Substitutions in a minibinder against UPF0102 protein ASL11_33065 from Paenibacillus

Target sequence: MNKFYKDDRKKLGKQGEELAFNYLVEQEYQIVERNWRCRSGEIDIIAEKLNKLIFIEVRTRRPSNRFGTAKESVDYRKQAKVREIAQFYMHRFHKYEQSIQFDVIAIEMSESNTDSKIIHIQEAF

Starting minibinder: SEQERMQREFQIAFRLLKKELEKRGIDASNSPVLDNMIDILFDVFEENKGKGYSEEELAEIALKRFLEEIEAAQ

The predicted pose of the binder on its target:
Amino acid sequence: MNKFYKDDRKKLGKQGEELAFNYLVEQEYQIVERNWRCRSGEIDIIAEKLNKLIFIEVRTRRPSNRFGTAKESVDYRKQAKVREIAQFYMHRFHKYEQSIQFDVIAIEMSESNTDSKIIHIQEAF
Amino acid sequence: SEQERMQREFQIAFRLLKKELEKRGIDASNSPVLDNMIDILFDVFEENKGKGYSEEELAEIALKRFLEEIEAAQ
């Protein structure tokens, strides 16, 4: 049971990231990095548009399931440090003067994987 | 388009929910908080489809649900 749900979430996450990538390309974003990692964690997609450097987190779910819980919302150790990770990126690639933005692409995929809802939340945080 | 309208309505409701949570000291930049907000908004939008609620009303429903879940978890 636990292993089966973890495997589905991993597959779903990969499918969601591909949908997000394709969506961003269709919206004329320049994709700079995918799954960029540093010691503090990972950013799903880094893109550029209109002279902004945009750090994008992808969230993917099924309508029948939720990946987040209220209990996890108060768990300090699971907090994402997207802003810190972005600072590492900007220092490493000397992007000190570029305007930045933090977005979320939220995706809900049908159980059959034939339909999806894609919500791009600009300036999500 | 219908997708563009859904996108806009969700964004408005999300920003209203975020603003209300931040007034209460709940940090939306926290990934689990963000995940829970998005989950609840998807559920609220689907459950209330066709009922004529505004984005403000949907955000209020989502806020109440979020706060109830947090209280129950503590």
């Amino acid at each position: 049971m636990n292993k089966f749900y973890k495997d589905d979430r991993k597959k779903l996450g990969k499918q969601g990231e591909e949908l997000a990538f394709n969506y961003l390309v269709e919206q004329e974003y320049q994709i700079v990095e995918r799954n960029w990692r540093c010691r503090s964690g990972e950013i799903d997609i880094i893109a550029e548009k209109l002279n902004k450097l945009i750090f994008i987190e992808v969230r993917t779910r099924r309508p029948s399931n939720r990946f987040g819980t209220a209990k996890e919302s108060v768990d300090y150790r699971k907090q994402a440090k997207v802003r810190e990770i972005a600072q590492f990126y900007m220092h490493r690639f000397h992007k000190y003067e570029q305007s930045i933005q933090f977005d979320v692409i939220a995706i809900e995929m049908s159980e059959s994987n034939t339909d999806s809802k894609i919500i791009h939340i600009q300036e999500a945080f | 388009s219908e997708q563009e309208r859904m996108q806009r309505e969700f964004q408005i409701a999300f920003r209203l929910l975020k603003k209300e949570l931040e007034k209460r000291g709940i940090d939306a930049s926290n990934s689990p908080v963000l995940d829970n907000m998005i989950d609840i908004l998807f559920d609220v939008f689907e459950e209330n489809k066709g009922k004529g609620y505004s984005e403000e009303e949907l955000a209020e429903i989502a806020l109440k649900r979020f706060l109830e879940e947090i209280e129950a978890a503590q």

All structures and binding outcomes here are computed predictions, not measurements.

1. This mutant changes binder M to F at position 6, D to S at 39 and R to Q at 65. M6 grazes target I119, D39 on helix 2 salt-bridges target R61 and R66, and R65 makes no lasting contact. Predicted binding is unchanged, so the starting design remains the baseline. F6 packs on target K117 and I119, while S39 hydrogen-bonds to the target F67 backbone, possibly offsetting the lost charge.

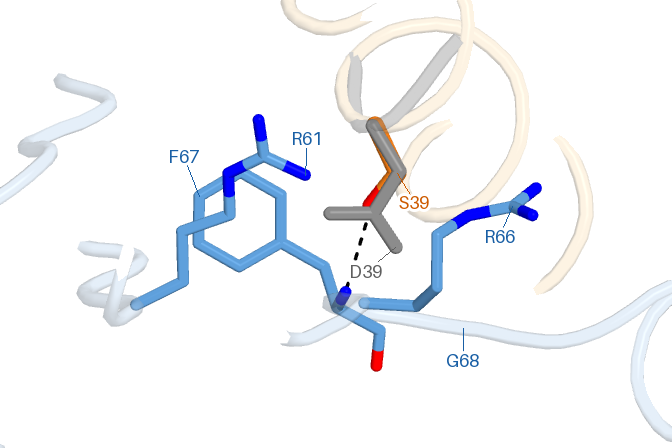
D to S at 39 near target R61, R66 and F67, with the old side chain gray, the new one orange and target residues blue. Dashes in these pictures mark polar contacts in a single prediction; a bond that most other predictions lack is treated as absent in the text.

2. Next come Q to L at position 7 and I to E at 38. Q7 on helix 1 hydrogen-bonds to target Y23 and the H120 backbone, and I38 rests on target I121. The mutant is expected to be a much weaker binder, and no reliable bound arrangement emerges. Leucine cannot make those hydrogen bonds, and glutamate would put charge against a hydrophobic surface, so either could be responsible.

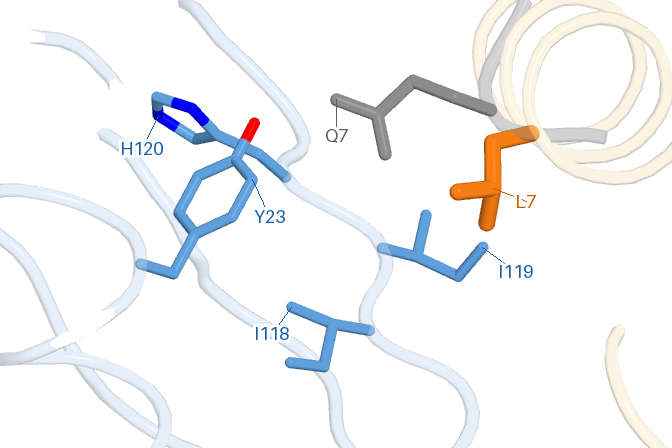
Q to L at 7, overlaid on the baseline pose, near target Y23, I119 and H120.

3. The substitutions are P to H at position 32, D to Y at 39 and F to Y at 42. P32 touches target E72, S73 and K78, D39 pairs with target arginines, and F42 covers target R61, A106, E108 and I119. A weaker binder is expected. H32 lies on target S73 and V74, Y39 only packs on R61, and Y42 leaves R61 and A106. The binder shifts, perhaps to accommodate the added bulk.

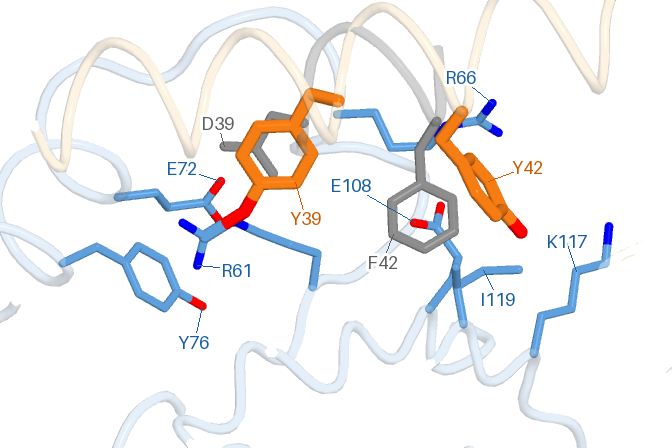
F to Y at 42 and D to Y at 39 near target R61, R66, E108 and I119.

4. Here we have F to L at position 14, V to L at 33 and L to M at 34. F14 spans target I121 and A124, V33 touches target S73, and L34 sits on target V104 and F125. This is expected to be a weaker binder. L14 keeps only I121, L33 hardly reaches S73, and M34 moves to A124. The side chains stay hydrophobic, so a poorer shape match is the likely cost.

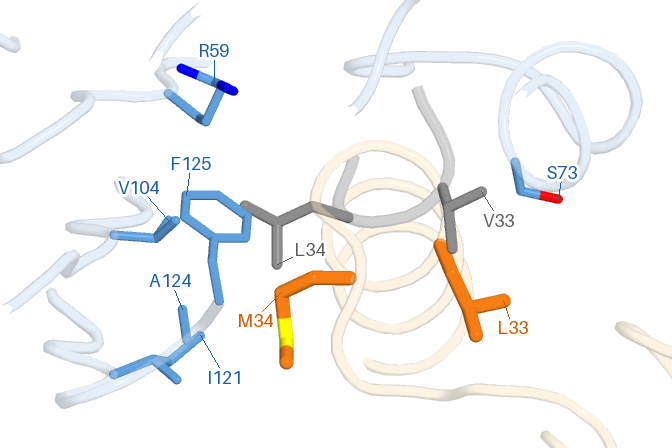
L to M at 34 and V to L at 33 near target S73, V104, A124 and F125.

5. Take F to I at position 10, D to Q at 35 and I to W at 38. F10 packs on target I119 and I121, I38 also on I121, and D35 salt-bridges target R59. The result is expected to be a far weaker binder. I10 only brushes I119 and Q35 loses the ion pair. W38 adds target V104, but its bulk may disturb helix 1, where binder F14 leaves I121.

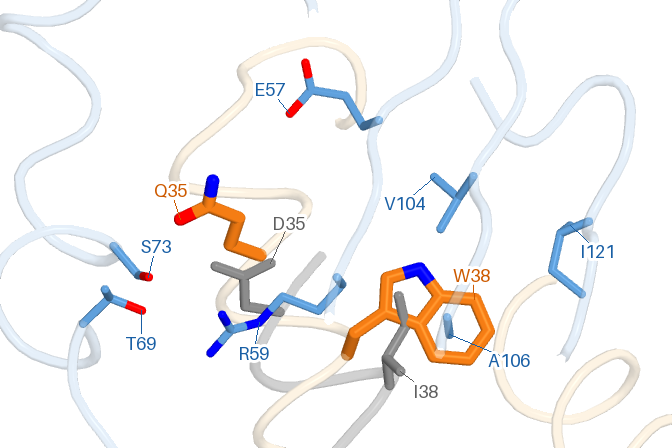
I to W at 38 and D to Q at 35 near target R59, V104 and I121.

6. This mutant has S to N at position 29, in a loop touching target F125, and F to Y at 66, which has no stable target contact. It is expected to bind about as well as the baseline, which stays. N29 still touches F125 and Y66 remains uninvolved, so the new side chains seem to fill the same roles.

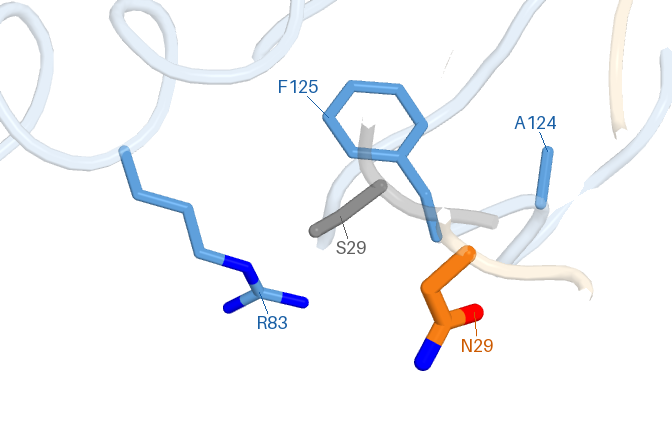
S to N at 29 near target R83, A124 and F125.

7. Now M to L at position 6 and P to G at 32 accompany S to N at 29. M6 skims target I119, S29 touches target F125, and P32 packs on target E72 and K78. This is expected to be a stronger binder and becomes the baseline. L6 packs on target K117 and I119, N29 keeps F125, and G32 retains a backbone hydrogen bond to target S73. Glycine may let the start of helix 2 settle differently, but no substitution is tested alone.

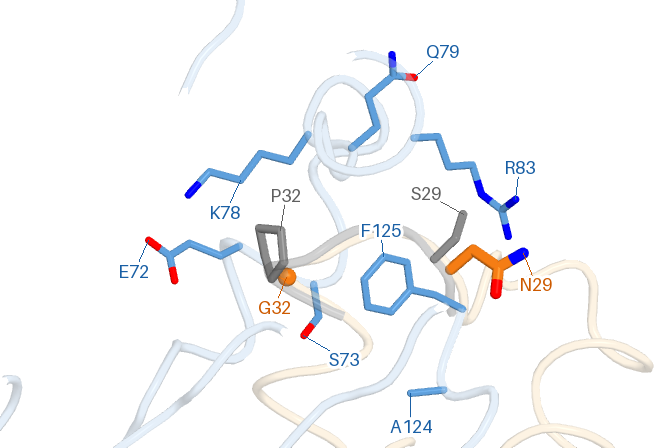
P to G at 32 and S to N at 29 near target E72, S73, K78 and F125.

8. The changes are S to A at position 31, R to N at 65 and I to V at 70. S31 is just within reach of target K78 to A80, R65 is unengaged, and I70 on helix 3 touches target A70 and V74. Expected strength holds level, and the baseline stands. A31 gains target A80, V70 keeps only V74, and N65 stays free, probably an even trade.

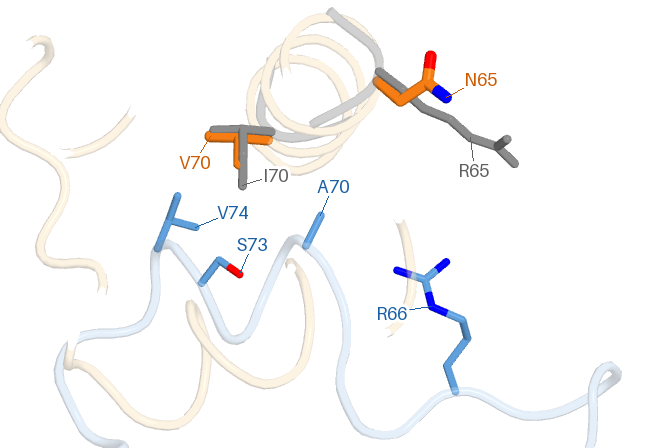
I to V at 70 and R to N at 65 with target R66, A70 and V74.

9. Consider F to P at position 10, D to N at 35 and E to D at 69. F10 lies on target I119, while D35 and E69 salt-bridge target R59 and R66, respectively. A much weaker binder is expected. N35 only hydrogen-bonds to R59, and the shorter D69 touches target A70 instead of R66. P10 still meets I119, but proline probably distorts helix 1, whose neighboring residues lose packing.

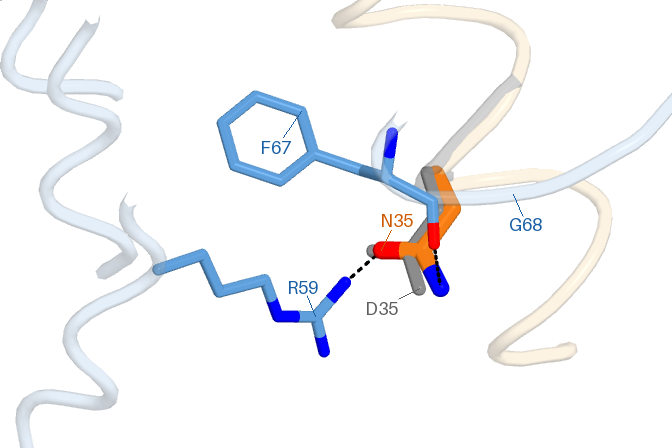
D to N at 35 near target R59, F67 and G68.

10. This one has S to K at position 31 and G to P at 32. S31 grazes target K78 to A80, and the G32 backbone hydrogen-bonds to target S73. Predicted binding is comparable, so neither is kept. P32 packs on target E72, and K31 reaches target E57 without forming a salt bridge, which may be why its charge brings no evident benefit.

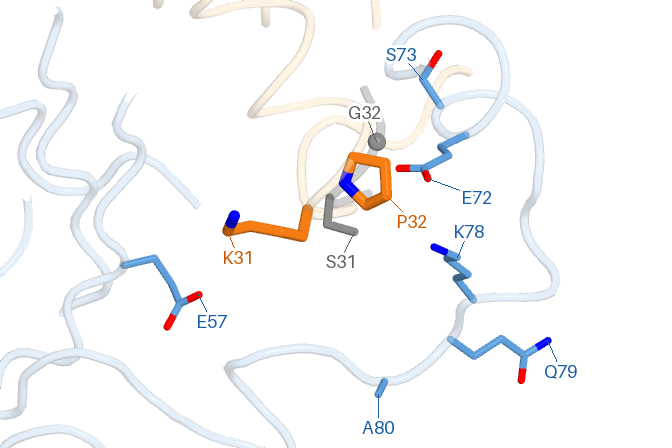
G to P at 32 and S to K at 31 near target E57, E72 and S73.

11. Next are L to F at position 6 and N to K at 30. L6 packs on target K117 and I119, and N30 in the loop hydrogen-bonds to the backbone of target D75 and K78. The mutant is expected to match the baseline and is set aside. F6 keeps the same partners while K30 merely brushes target Y76, suggesting those loop hydrogen bonds are dispensable.

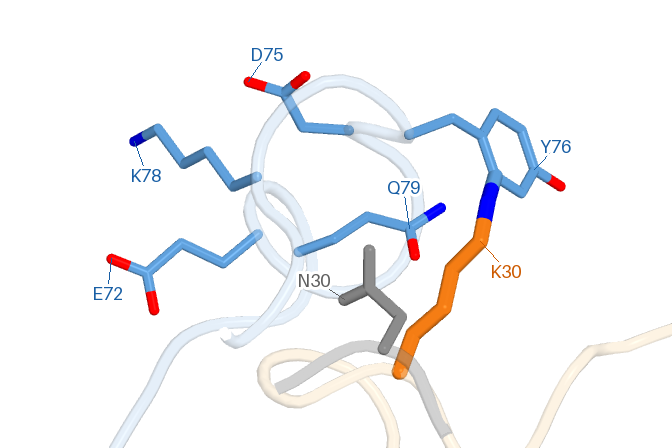
N to K at 30 near target D75, Y76 and K78.

12. Here F to K at position 14 joins D to F at 35. F14 covers target I121 and A124, and D35 pairs with target R59. This mutant is expected to be a weaker binder. K14 loses A124, while F35 spreads over target E57, R59, F67 and V104. That broader packing apparently cannot make up for losing the salt bridge and putting a charge beside I121.

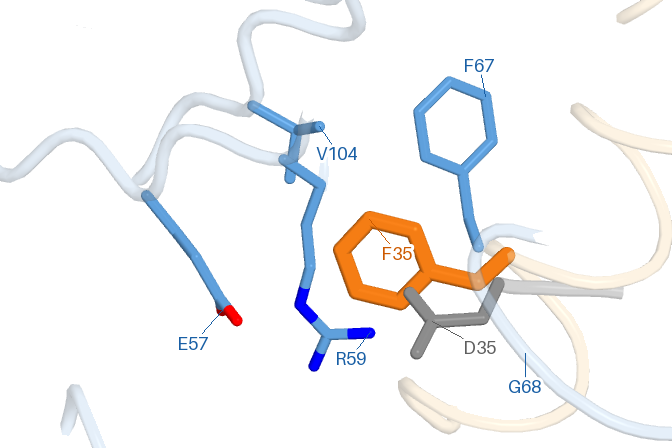
D to F at 35 near target E57, R59, F67 and V104.

13. The substitutions are S to K at position 31 and N to L at 36. S31 has little contact, and N36 hydrogen-bonds to target R66 and S73. A stronger binder is expected, and it becomes the baseline. The binder shifts: K31 salt-bridges target D44 and E57 and hydrogen-bonds to the V58 backbone, while L36 packs on target T69, A70 and S73. Since K31 made no salt bridge in mutant 10, its benefit may depend on L36, G32 or both.

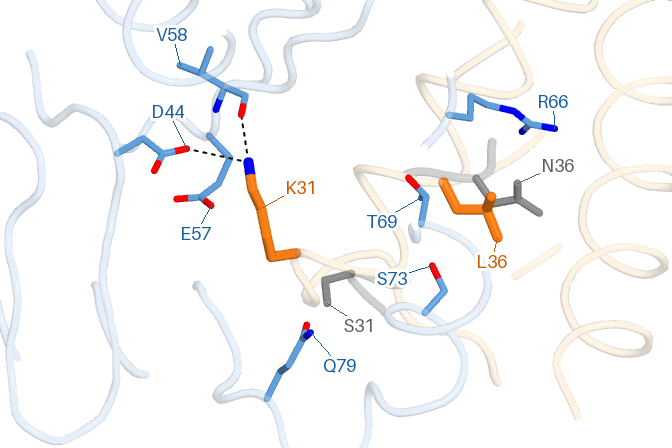
S to K at 31 and N to L at 36 near target D44, E57, V58, T69 and S73.

14. This mutant carries K to A at position 23, D to S at 39 and E to K at 71. Of these, only D39 engages the target, now salt-bridging R59 and hydrogen-bonding to R61 and T69. It is expected to be a far weaker binder. S39 just packs on target R66, and binder K31 loses target D44 and V58. Serine was tolerated in mutant 1, so the other substitutions, though still out of contact, may contribute indirectly.

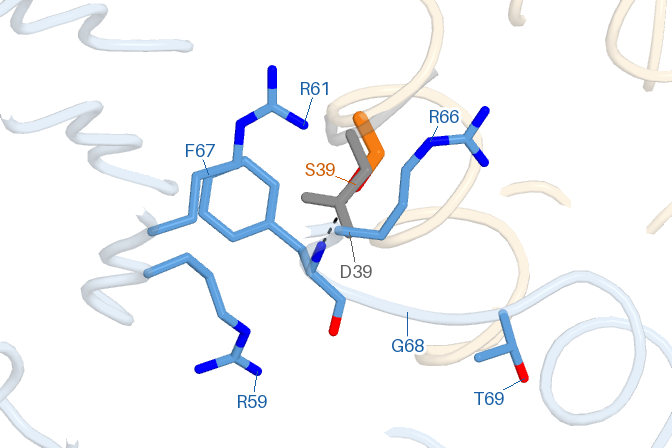
D to S at 39 near target R59, R61, R66 and T69.

15. Take F to Y at position 10, D to S at 27 and I to A at 40. F10 packs on target I119 and I121, D27 salt-bridges target K81, and I40 has no steady partner. No real change in binding is expected, and the baseline stays. S27 loses its contact, while Y10 keeps I119 and hydrogen-bonds to target K117. Retaining the aromatic ring probably helps.

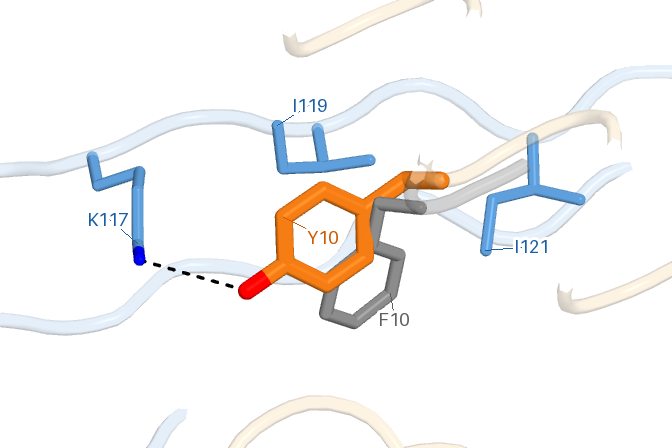
F to Y at 10 near target K117, I119 and I121.

16. Now come L to V at position 34 and D to S at 39. L34 touches target E57, V104 and F125, and D39 pairs with target R59. The mutant is expected to be an equally strong binder and is not adopted. V34 keeps only F125, but in a shifted pose S39 hydrogen-bonds to the backbone of target F67 and G68. Those bonds, absent in mutant 14, may substitute for the ion pair.

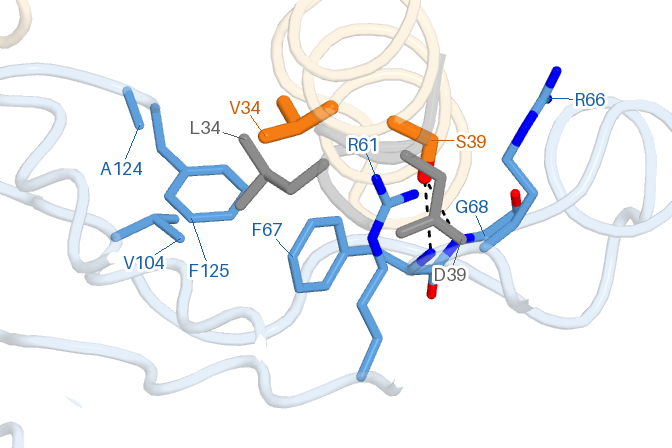
D to S at 39 and L to V at 34 near target F67, G68, V104 and F125.

17. The changes are R to K at position 15, D to F at 35 and D to A at 39. R15 hydrogen-bonds to the backbone of target Q122 and E123, and both aspartates pair with target R59. This is expected to be a much weaker binder. K15 keeps only Q122, while F35 and A39 merely pack on target R59 and R61. Leaving R59 without an acidic partner is a plausible cause.

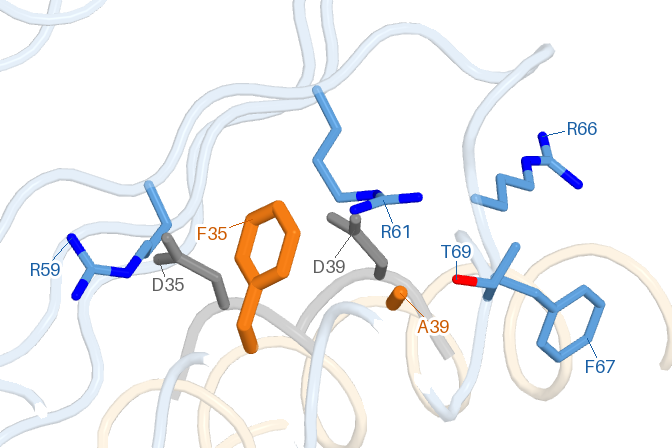
D to A at 39 and D to F at 35 near target R59, R61 and T69.

18. Here are F to I at position 10, F to L at 14 and D to L at 39. The phenylalanines cover target I119, I121 and A124, and D39 engages target R59, R61 and T69. Expect a far weaker binder. I10 loses I119, L14 keeps its partners, and L39 scarcely meets the target. Thinner packing and a nonpolar side chain among arginines probably both count.

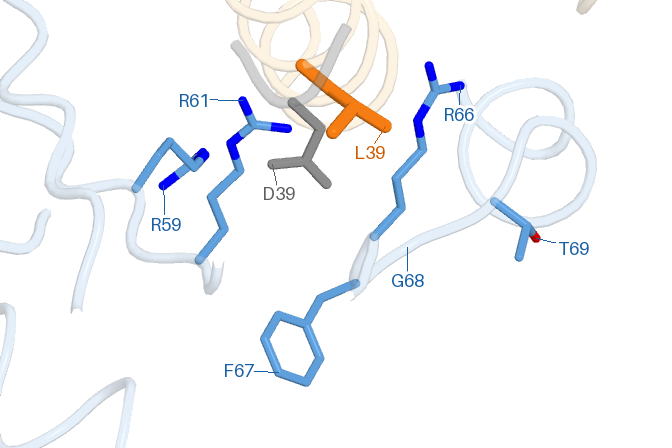
D to L at 39 near target R59, R61, R66 and T69.

19. This mutant combines F to L at position 14, K to R at 31 and I to L at 38. F14 covers target I121 and A124, K31 pairs with target D44 and E57, and I38 packs on target R59, V104 and A106. It is expected to be a much weaker binder. The pose shifts, L14 loses A124, and L38 leaves R59 and V104. R31 keeps E57 but loses D44 and approaches R59, where like charges probably repel.

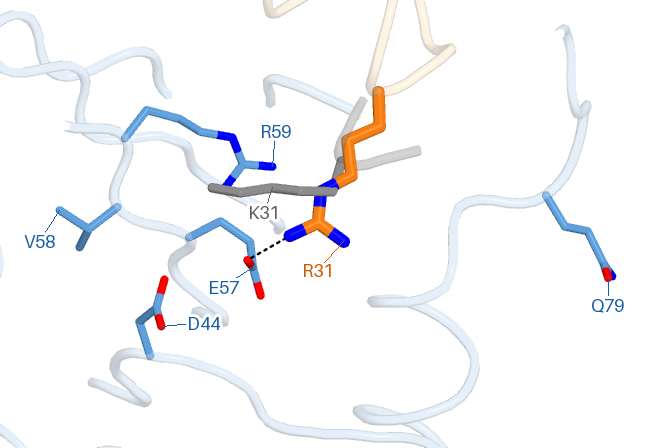
K to R at 31 near target D44, E57 and R59.

The best design is mutant 13, expected to be a stronger binder than the start. It carries M to L at 6, S to N at 29, S to K at 31, P to G at 32 and N to L at 36.

Final sequence: SEQERLQREFQIAFRLLKKELEKRGIDANNKGVLDLMIDILFDVFEENKGKGYSEEELAEIALKRFLEEIEAAQ

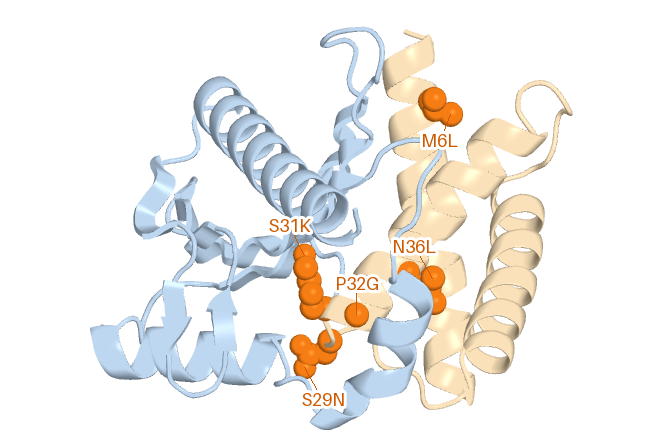
The final complex, with the target pale blue, the binder pale orange and side chains that differ from the start as orange spheres.

The predictions favor well-fitted hydrophobic side chains against target V104, A106, I119, I121, A124 and F125. That means an aromatic at binder position 10, phenylalanine at 14 and 42, isoleucine at 38, and leucine or valine at 34. Every mutant altering 14, 38 or 42 is predicted to be weaker, though always with other substitutions present.

Around that core, they favor matched charges: aspartate at binder position 35 for target R59, and lysine at 31 for target D44 and E57, in the company of glycine at 32 and leucine at 36. Position 39 suits aspartate, or sometimes serine when it reaches the target backbone. Binder Q11 and R15 add hydrogen bonds along the backbone of target H120 to E123, while positions 6, 27 and 30 appear more forgiving.

The predictions argue against proline within helix 1, charges on the hydrophobic face, nonpolar or bulky residues at 39, and giving up the acid at 35. They also give no reason to assume that a similar side chain, such as arginine for lysine at 31, is a safe replacement.